# A nanobody against a DUF6950 protein

The target was a DUF6950 domain-containing protein from Alphaproteobacteria.

Target sequence: MSRADRLRVFLSRLEGKPVIWGRDDCSAAPALWWSEETGIPVRLPVYSSKEEADAIRNRMGGLSEAWQQIADQVGAVERFWTLQNPPEAGDVGIVRTRLYGEIGGICGAGGILIVRKDNGGWHPFGPIREYVKVFATP

Starting nanobody: ELQLVESGGGLVQAGGSLTVSCAASGRTESIFIMGWSRQAPGKERELVAVIFSNGDTNYADTVKGRFTISRDNAKNTLYLQMNSLKPEDTAMYYCAAELYDTRNRVYWGQGTQVTVSG

Predicted structure:
């Protein structure tokens, strides 16, 4: 089974289900995917609501800083990207919005960022032209 | 060009309610995030609420439970329902939007004044 097939199965498994905060919400779902695809366990901060997730993110200095700490724990490495050579499908990406702040997702083909929806499913954003961080999924 | 036009501001008594609206036109299908910010006299502009194109929302702590952001995609109109208004909510309210493909650019409306008395 290809990575593309495994990603499709992962996305479809969460389709139509509201998030479980601390397990498969928008901040956690990319880490869940990375862990399943690599076989390397990832320890997330403990939280059970959107408000707790927001508080933890703020305490850690933002989503990219939180993800950097996780990446350091598990040995995940950043991937170089360009507009012509975007992140690989299955990588984990973080983008900055000026109005809100940072959001994370799973990279799709062609510069797409696949973001978990609170009320269930996934939404493709993009094409993304600028990332804060991209972590490779080996 | 994306254009944003606010309406619905006015004078309201403390404890009252008010809805402000923002009509969006132009490149509305490219909107990543929309939101409301406010600026009181002598203060910096502060974010009040945002809504992502996927429907997810976030609120400033000072308005949680009192304000509701929503979007009517058919009309390309953003709303902010403000309940239990306080004198501290008095400000110019600005509609804002950010597109997928624009770097470092936020589109702003002209603002609508909300004044809470009493």
């Amino acid at each position: 089974m290809s990575r593309a097939d495994r990603l499709r199965v992962f996305l479809s498994r969460l389709e139509g289900k509201p998030v479980i905060w601390g397990r498969d919400d928008c901040s956690a779902a990319p880490a869940l995917w990375w862990s399943e695809e690599t076989g390397i366990p990832v320890r997330l901060p403990v939280y059970s609501s959107k408000e707790e997730a927001d508080a933890i993110r703020n305490r850690m200095g933002g989503l990219s800083e939180a993800w950097q700490q996780i990446a350091d724990q598990v040995g995940a490495v950043e991937r170089f990207w360009t507009l012509q050579n975007p992140p690989e499908a299955g990588d984990v990406g973080i983008v900055r919005t000026r109005l809100y702040g940072e959001i994370g997702g799973i990279c799709g083909a062609g510069g797409i960022l696949i973001v978990r929806k609170d009320n269930g499913g996934w939404h493709p954003f993009g094409p993304i032209r600028e990332y804060v961080k991209v972590f490779a999924t080996p | 060009e994306l254009q944003l036009v606010e309406s619905g501001g006015g004078l309201v008594q403390a404890g009252g309610s008010l809805t402000v609206s923002c009509a969006a036109s132009g490149r509305t299908e490219s909107i990543f995030i929309m939101g409301w910010s406010r600026q009181a006299p002598g203060k910096e502009r502060e974010l009040v609420a945002v809504i992502f194109s996927n429907g997810d929302t976030n609120y400033a702590d000072t308005v949680k439970g009192r304000f509701t952001i929503s979007r009517d995609n058919a009309k390309n109109t953003l709303y902010l329902q403000m309940n239990s208004l306080k004198p501290e909510d008095t400000a110019m309210y600005y509609c804002a939007a950010e597109l997928y493909d624009t770097r470092n650019r936020v589109y702003w409306g002209q603002g609508t004044q909300v004044t809470v008395s009493g």

The site combined a target loop from Thr97 to Tyr100, a hydrophobic patch of Val95, Ile103 and Phe125, and charged residues including Lys50 and Asp118. Numbering is sequential along each chain and follows no antibody scheme.

Nothing was measured in the laboratory: all structures and effects on binding were computed. Each step was compared with the reference, the best design up to that point.

## CDR2 and its surroundings

The first step, V50W, was predicted to diminish binding and was dropped. Binder Val50 had rested against target Tyr100, whereas tryptophan hardly met that ring, and binder Asn58 lost contact with it too. The indole was probably too bulky for the space.

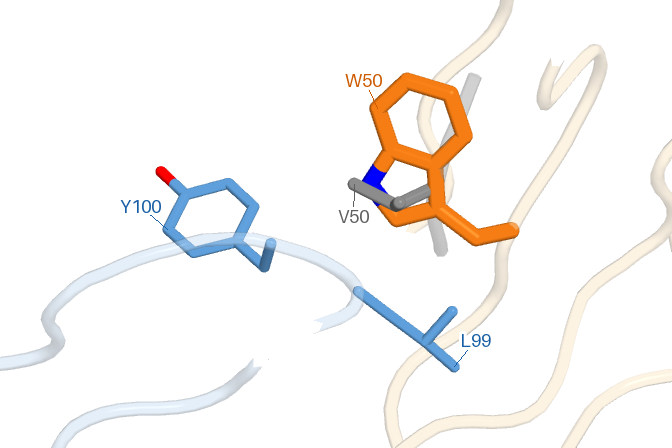
V50W beside target Leu99 and Tyr100, with the old side chain gray, the new one orange and target residues blue. Each close-up shows one of several predicted models, with close polar atoms joined by dashes; some don't hold up in repeat predictions, and the text doesn't count them.

With N54G, the modelled interface improved, and this design became the reference. Glycine gave up most of the asparagine's packing against target Lys117, His123 and Phe125, but neighbouring binder Ser53 gained a hydrogen bond to His123. Removing a side chain may have let the loop settle more comfortably.

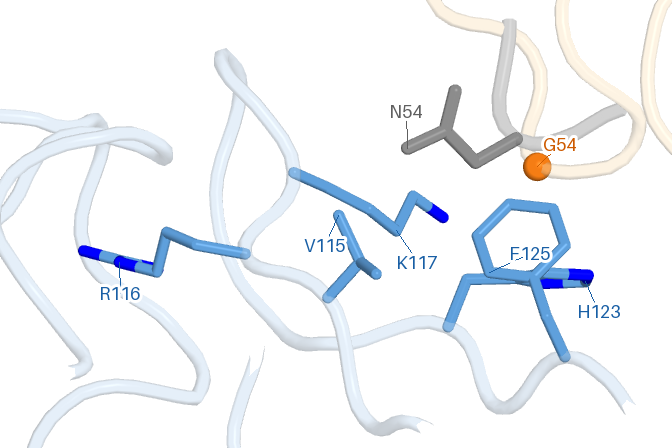
N54G near target Lys117, His123 and Phe125.

## CDR3 and CDR1

I33V/G35L/Y100F/D101N was predicted to be very harmful and was discarded. Binder Tyr100 had hydrogen-bonded to the backbone of target Gly126, and binder Asp101 had lain against target Arg129. Losing the hydroxyl or the charge might have mattered, but the variant could not be placed reliably, leaving the cause open.

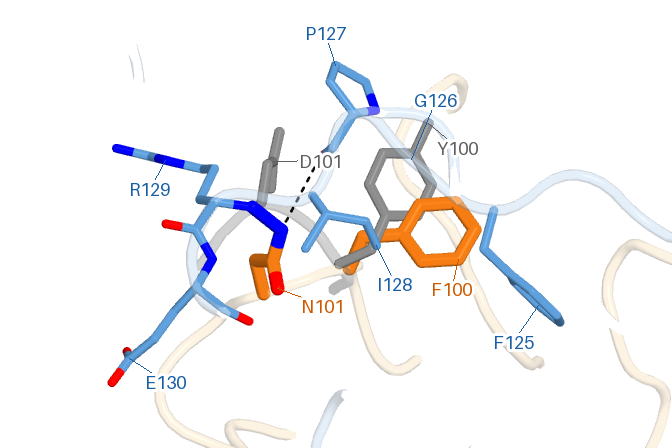
Y100F and D101N along target Phe125 to Glu130.

T102R appeared harmless in the model, but offered no clear gain and was not kept. Threonine had lacked a steady partner, and arginine only grazed target Arg129 and Glu130.

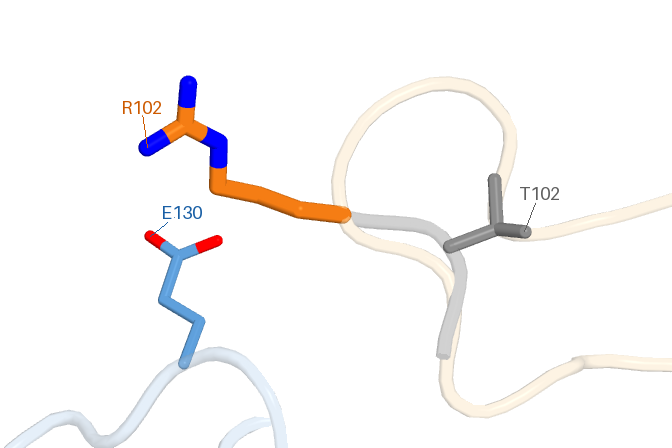
T102R near target Glu130.

## The hydrophobic patch and target Asp118

The modelled interaction became much weaker with F32Y/D56E/R103K/N104H, so the reference stood. Binder Tyr32 lost the phenylalanine's contacts with target Val95 and Ile103, perhaps because a hydroxyl suited that greasy patch poorly. Binder Glu56 still held a negative charge beside target Asp118, and binder position 104 loosened its contact with target Arg98. No single change could be blamed.

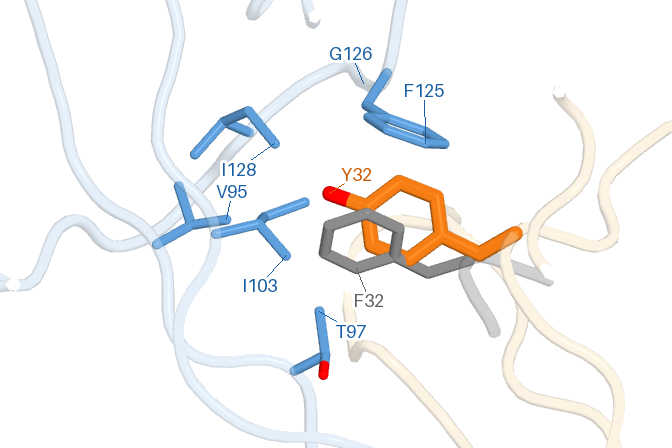
F32Y among target Val95, Thr97, Ile103 and Phe125.

F32I/D56N/N58R/R103G was predicted to boost binding, and all four changes were carried forward. Binder Asn56 removed the like charge beside target Asp118, kept the hydrogen bond to its backbone and added one to the backbone of target Arg116. Binder Arg58 formed a salt bridge with Asp118, although it also approached the positive target Lys50. Trading repulsion for attraction at Asp118 was a plausible explanation, though it was not isolated. Of the hydrophobic patch, binder Ile32 retained only Phe125, while binder Gly103 had no lasting contact.

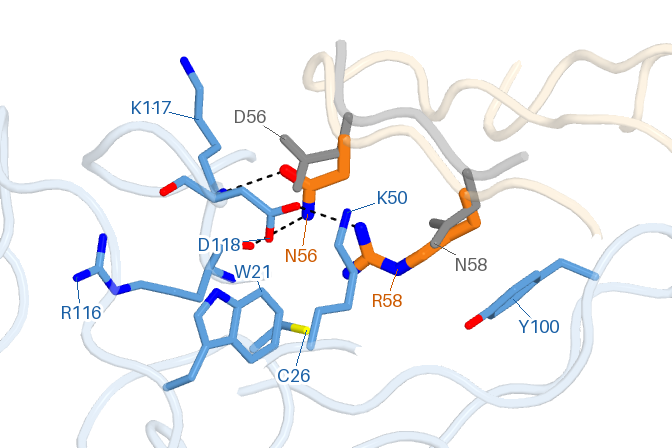
D56N and N58R near target Lys50, Arg116 and Asp118.

Under S53P/G54E/N56D/A96S, the modelled interface deteriorated sharply, and the changes were dropped. Binder Asp56 restored the like charge at target Asp118 and lost both backbone hydrogen bonds. Binder Pro53 gained packing against target His123 and Phe125, and binder Glu54 against target Lys117, evidently without compensating.

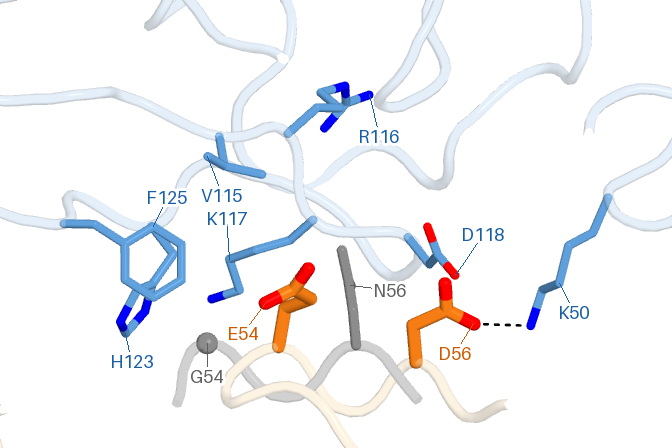
N56D and G54E near target Lys117 and Asp118.

I33Y/G54Q/N56Y/A97V was predicted to diminish binding greatly and was set aside. All four side chains grew, including binder Ile33, which had fitted against target Thr97 and Leu99, and the hydrogen-bonding binder Asn56. Crowding was possible, but no dependable structure emerged to show it.

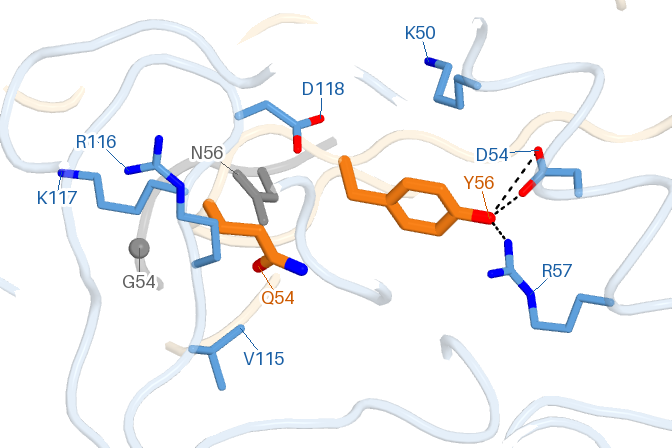
N56Y and G54Q near target Arg116, Lys117 and Asp118.

I32F/V106L left the modelled interaction essentially unchanged, and the reference stayed. Binder Phe32 regained target Val95, Thr97 and Ile103, while binder Leu106 touched target Arg98 and Leu99 as valine had. Other contacts came and went, so wider coverage of the patch brought no net benefit.

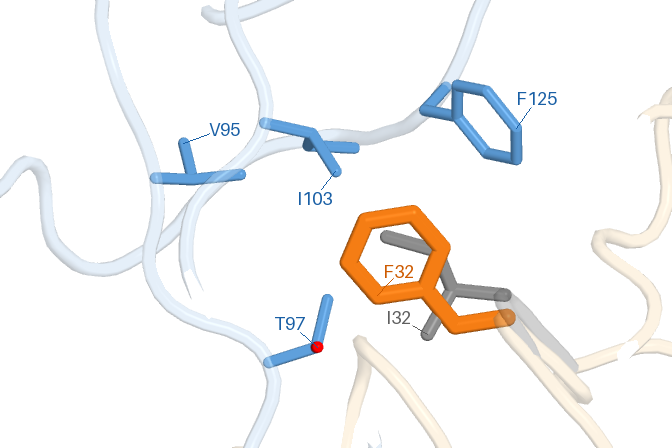
I32F among target Val95, Thr97, Ile103 and Phe125.

## Around target Phe125 and Tyr100

The modelled interaction grew stronger with Y100W/T102R, which became the reference. Binder Trp100 exchanged the tyrosine's hydrogen bond to target Gly126 and contact with Pro127 for packing against target Phe125 and Ile128, plus a backbone hydrogen bond to Arg129. Elsewhere, binder Phe52 reached target Phe125, and binder Lys64 formed a salt bridge with target Asp54. Binder Arg102 merely brushed the target and had been neutral alone in an earlier design, so the broad indole was the likelier contributor.

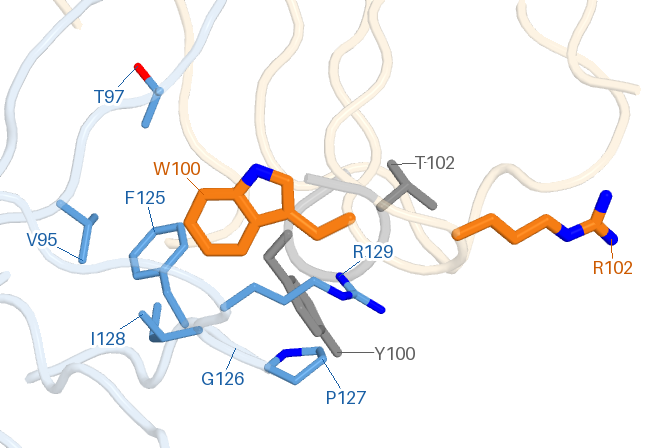
Y100W and T102R near target Phe125, Gly126, Ile128 and Arg129.

I33L/F52E/N56S/N104E was predicted to be severely harmful and was rejected. The nanobody shifted on the target. Its Glu52 lost the phenylalanine's contacts with target Ile103 and Phe125, and its Ser56 lacked the asparagine's backbone hydrogen bonds. A carboxylate facing hydrophobic surface was probably costly, though the changes were not separated.

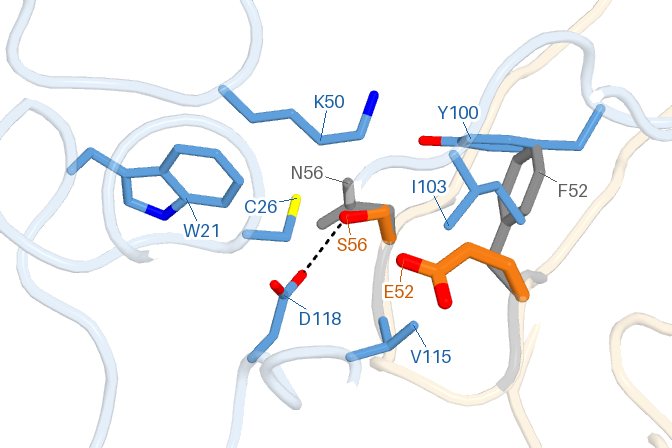
N56S and F52E near target Tyr100, Ile103 and Asp118, with the old binder laid onto the new pose.

F52V alone weakened the modelled interaction and was not retained. Valine still touched target Tyr100, Ile103 and Phe125, so its partners alone did not explain the loss. It may have filled the space between them less completely than a ring.

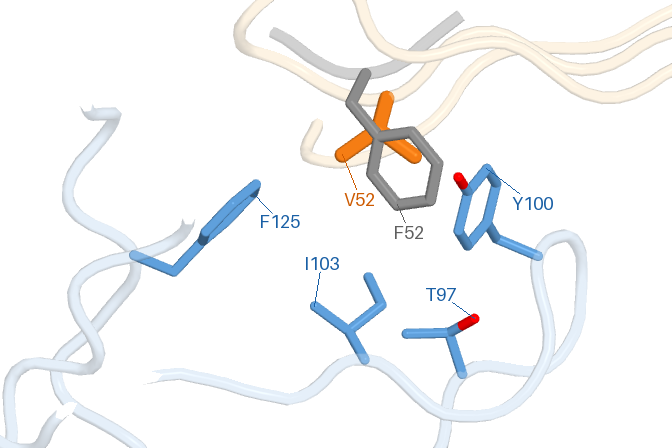
F52V among target Tyr100, Ile103 and Phe125.

Predicted binding diminished steeply with S53N/R58H/E98A/V106Y, leaving the reference in place. Binder Ser53 had hydrogen-bonded to target His123, binder Arg58 had paired with target Asp118, and binder Glu98 had hydrogen-bonded to the backbone of target Arg98 and Leu99. Several polar anchors were thus replaced together, and without a trustworthy placement their roles remained unresolved.

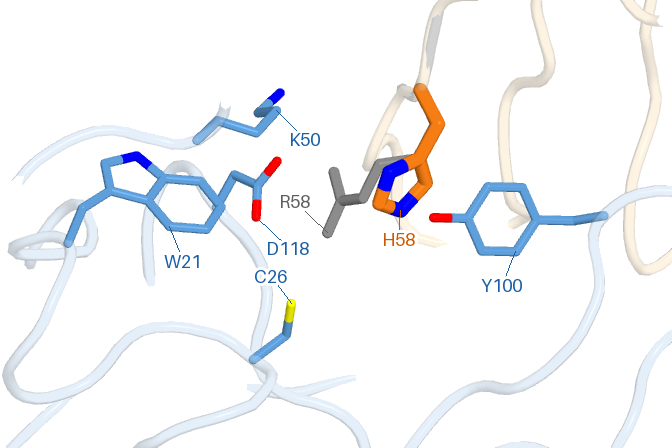
R58H near target Lys50, Tyr100 and Asp118, with the variant laid onto the earlier design's pose.

F52Y made the modelled interface deteriorate greatly and was discarded. Tyrosine kept target Tyr100 and Ile103 but lost Phe125. The salt bridge from binder Lys64 also vanished, as did the contact between binder Trp100 and target Gly126. Only a hydroxyl had been added, which suggested a snug, nonpolar space with little tolerance for extra length or polarity.

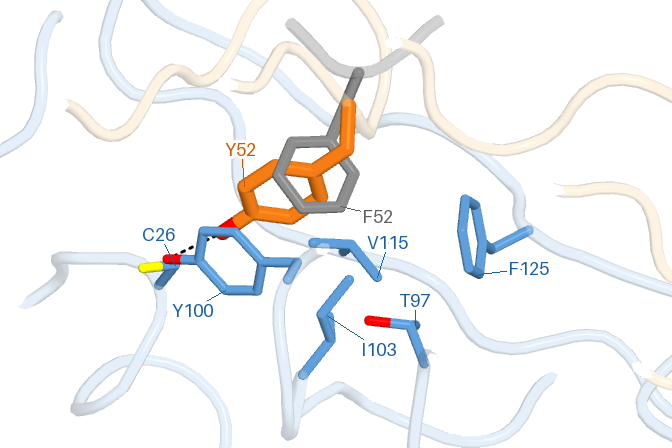
F52Y among target Tyr100, Ile103 and Phe125.

I33L/R58I/W100Y/G103E was predicted to be harmful and was not adopted. Binder Ile58 could not form the salt bridge to target Asp118, and binder Tyr100 lost the tryptophan's contacts with target Ile128 and Arg129. Either loss could have contributed. Binder Leu33 kept the isoleucine's partners, and binder Glu103 found no steady one.

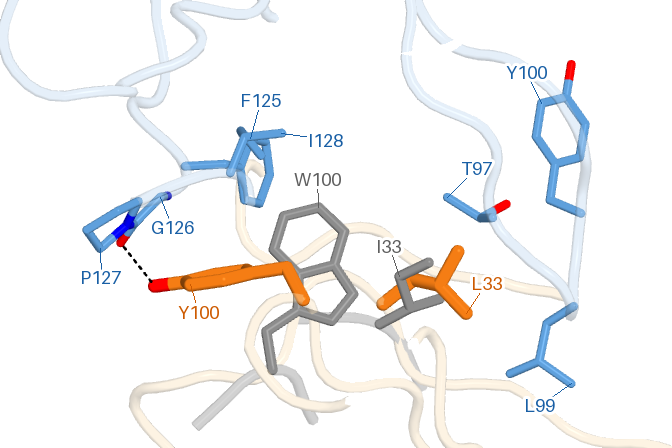
W100Y and I33L near target Thr97, Leu99, Phe125 and Gly126.

## The whole interface

The best design came from the Y100W/T102R step. It carried F32I/N54G/D56N/N58R/Y100W/T102R/R103G, and its confidently modelled interface was far better than the starting one.

Final nanobody: ELQLVESGGGLVQAGGSLTVSCAASGRTESIIIMGWSRQAPGKERELVAVIFSGGNTRYADTVKGRFTISRDNAKNTLYLQMNSLKPEDTAMYYCAAELWDRGNRVYWGQGTQVTVSG

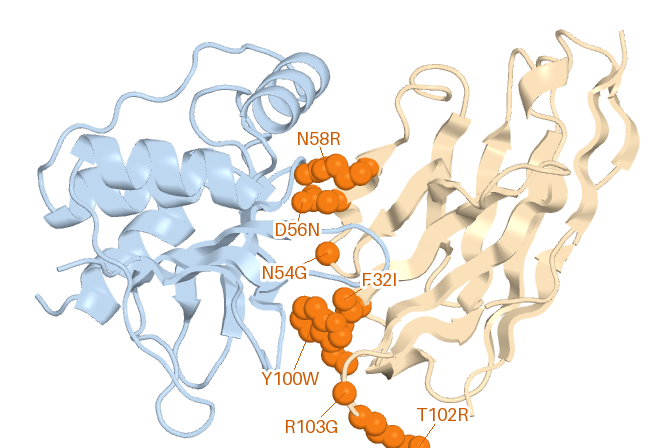
The final complex, with the target pale blue, the binder pale orange and side chains that differ from the start as orange spheres.

The predictions favored a binder that surrounded target Phe125 with hydrophobic side chains: phenylalanine at 52, probably tryptophan at 100, and isoleucine or phenylalanine at 32. Facing target Asp118, they favored a neutral hydrogen-bonding Asn56 together with a positive Arg58, with glycine nearby at 54. Binder Ile33 and Glu98 held the target loop around Leu99 through packing and backbone hydrogen bonds, though neither was changed alone.

The clearest things to avoid in the binder were tryptophan at 50 and valine or tyrosine at 52. Less directly, the combined changes argued against an acid at 52 or 56, and against giving up the salt bridge from 58.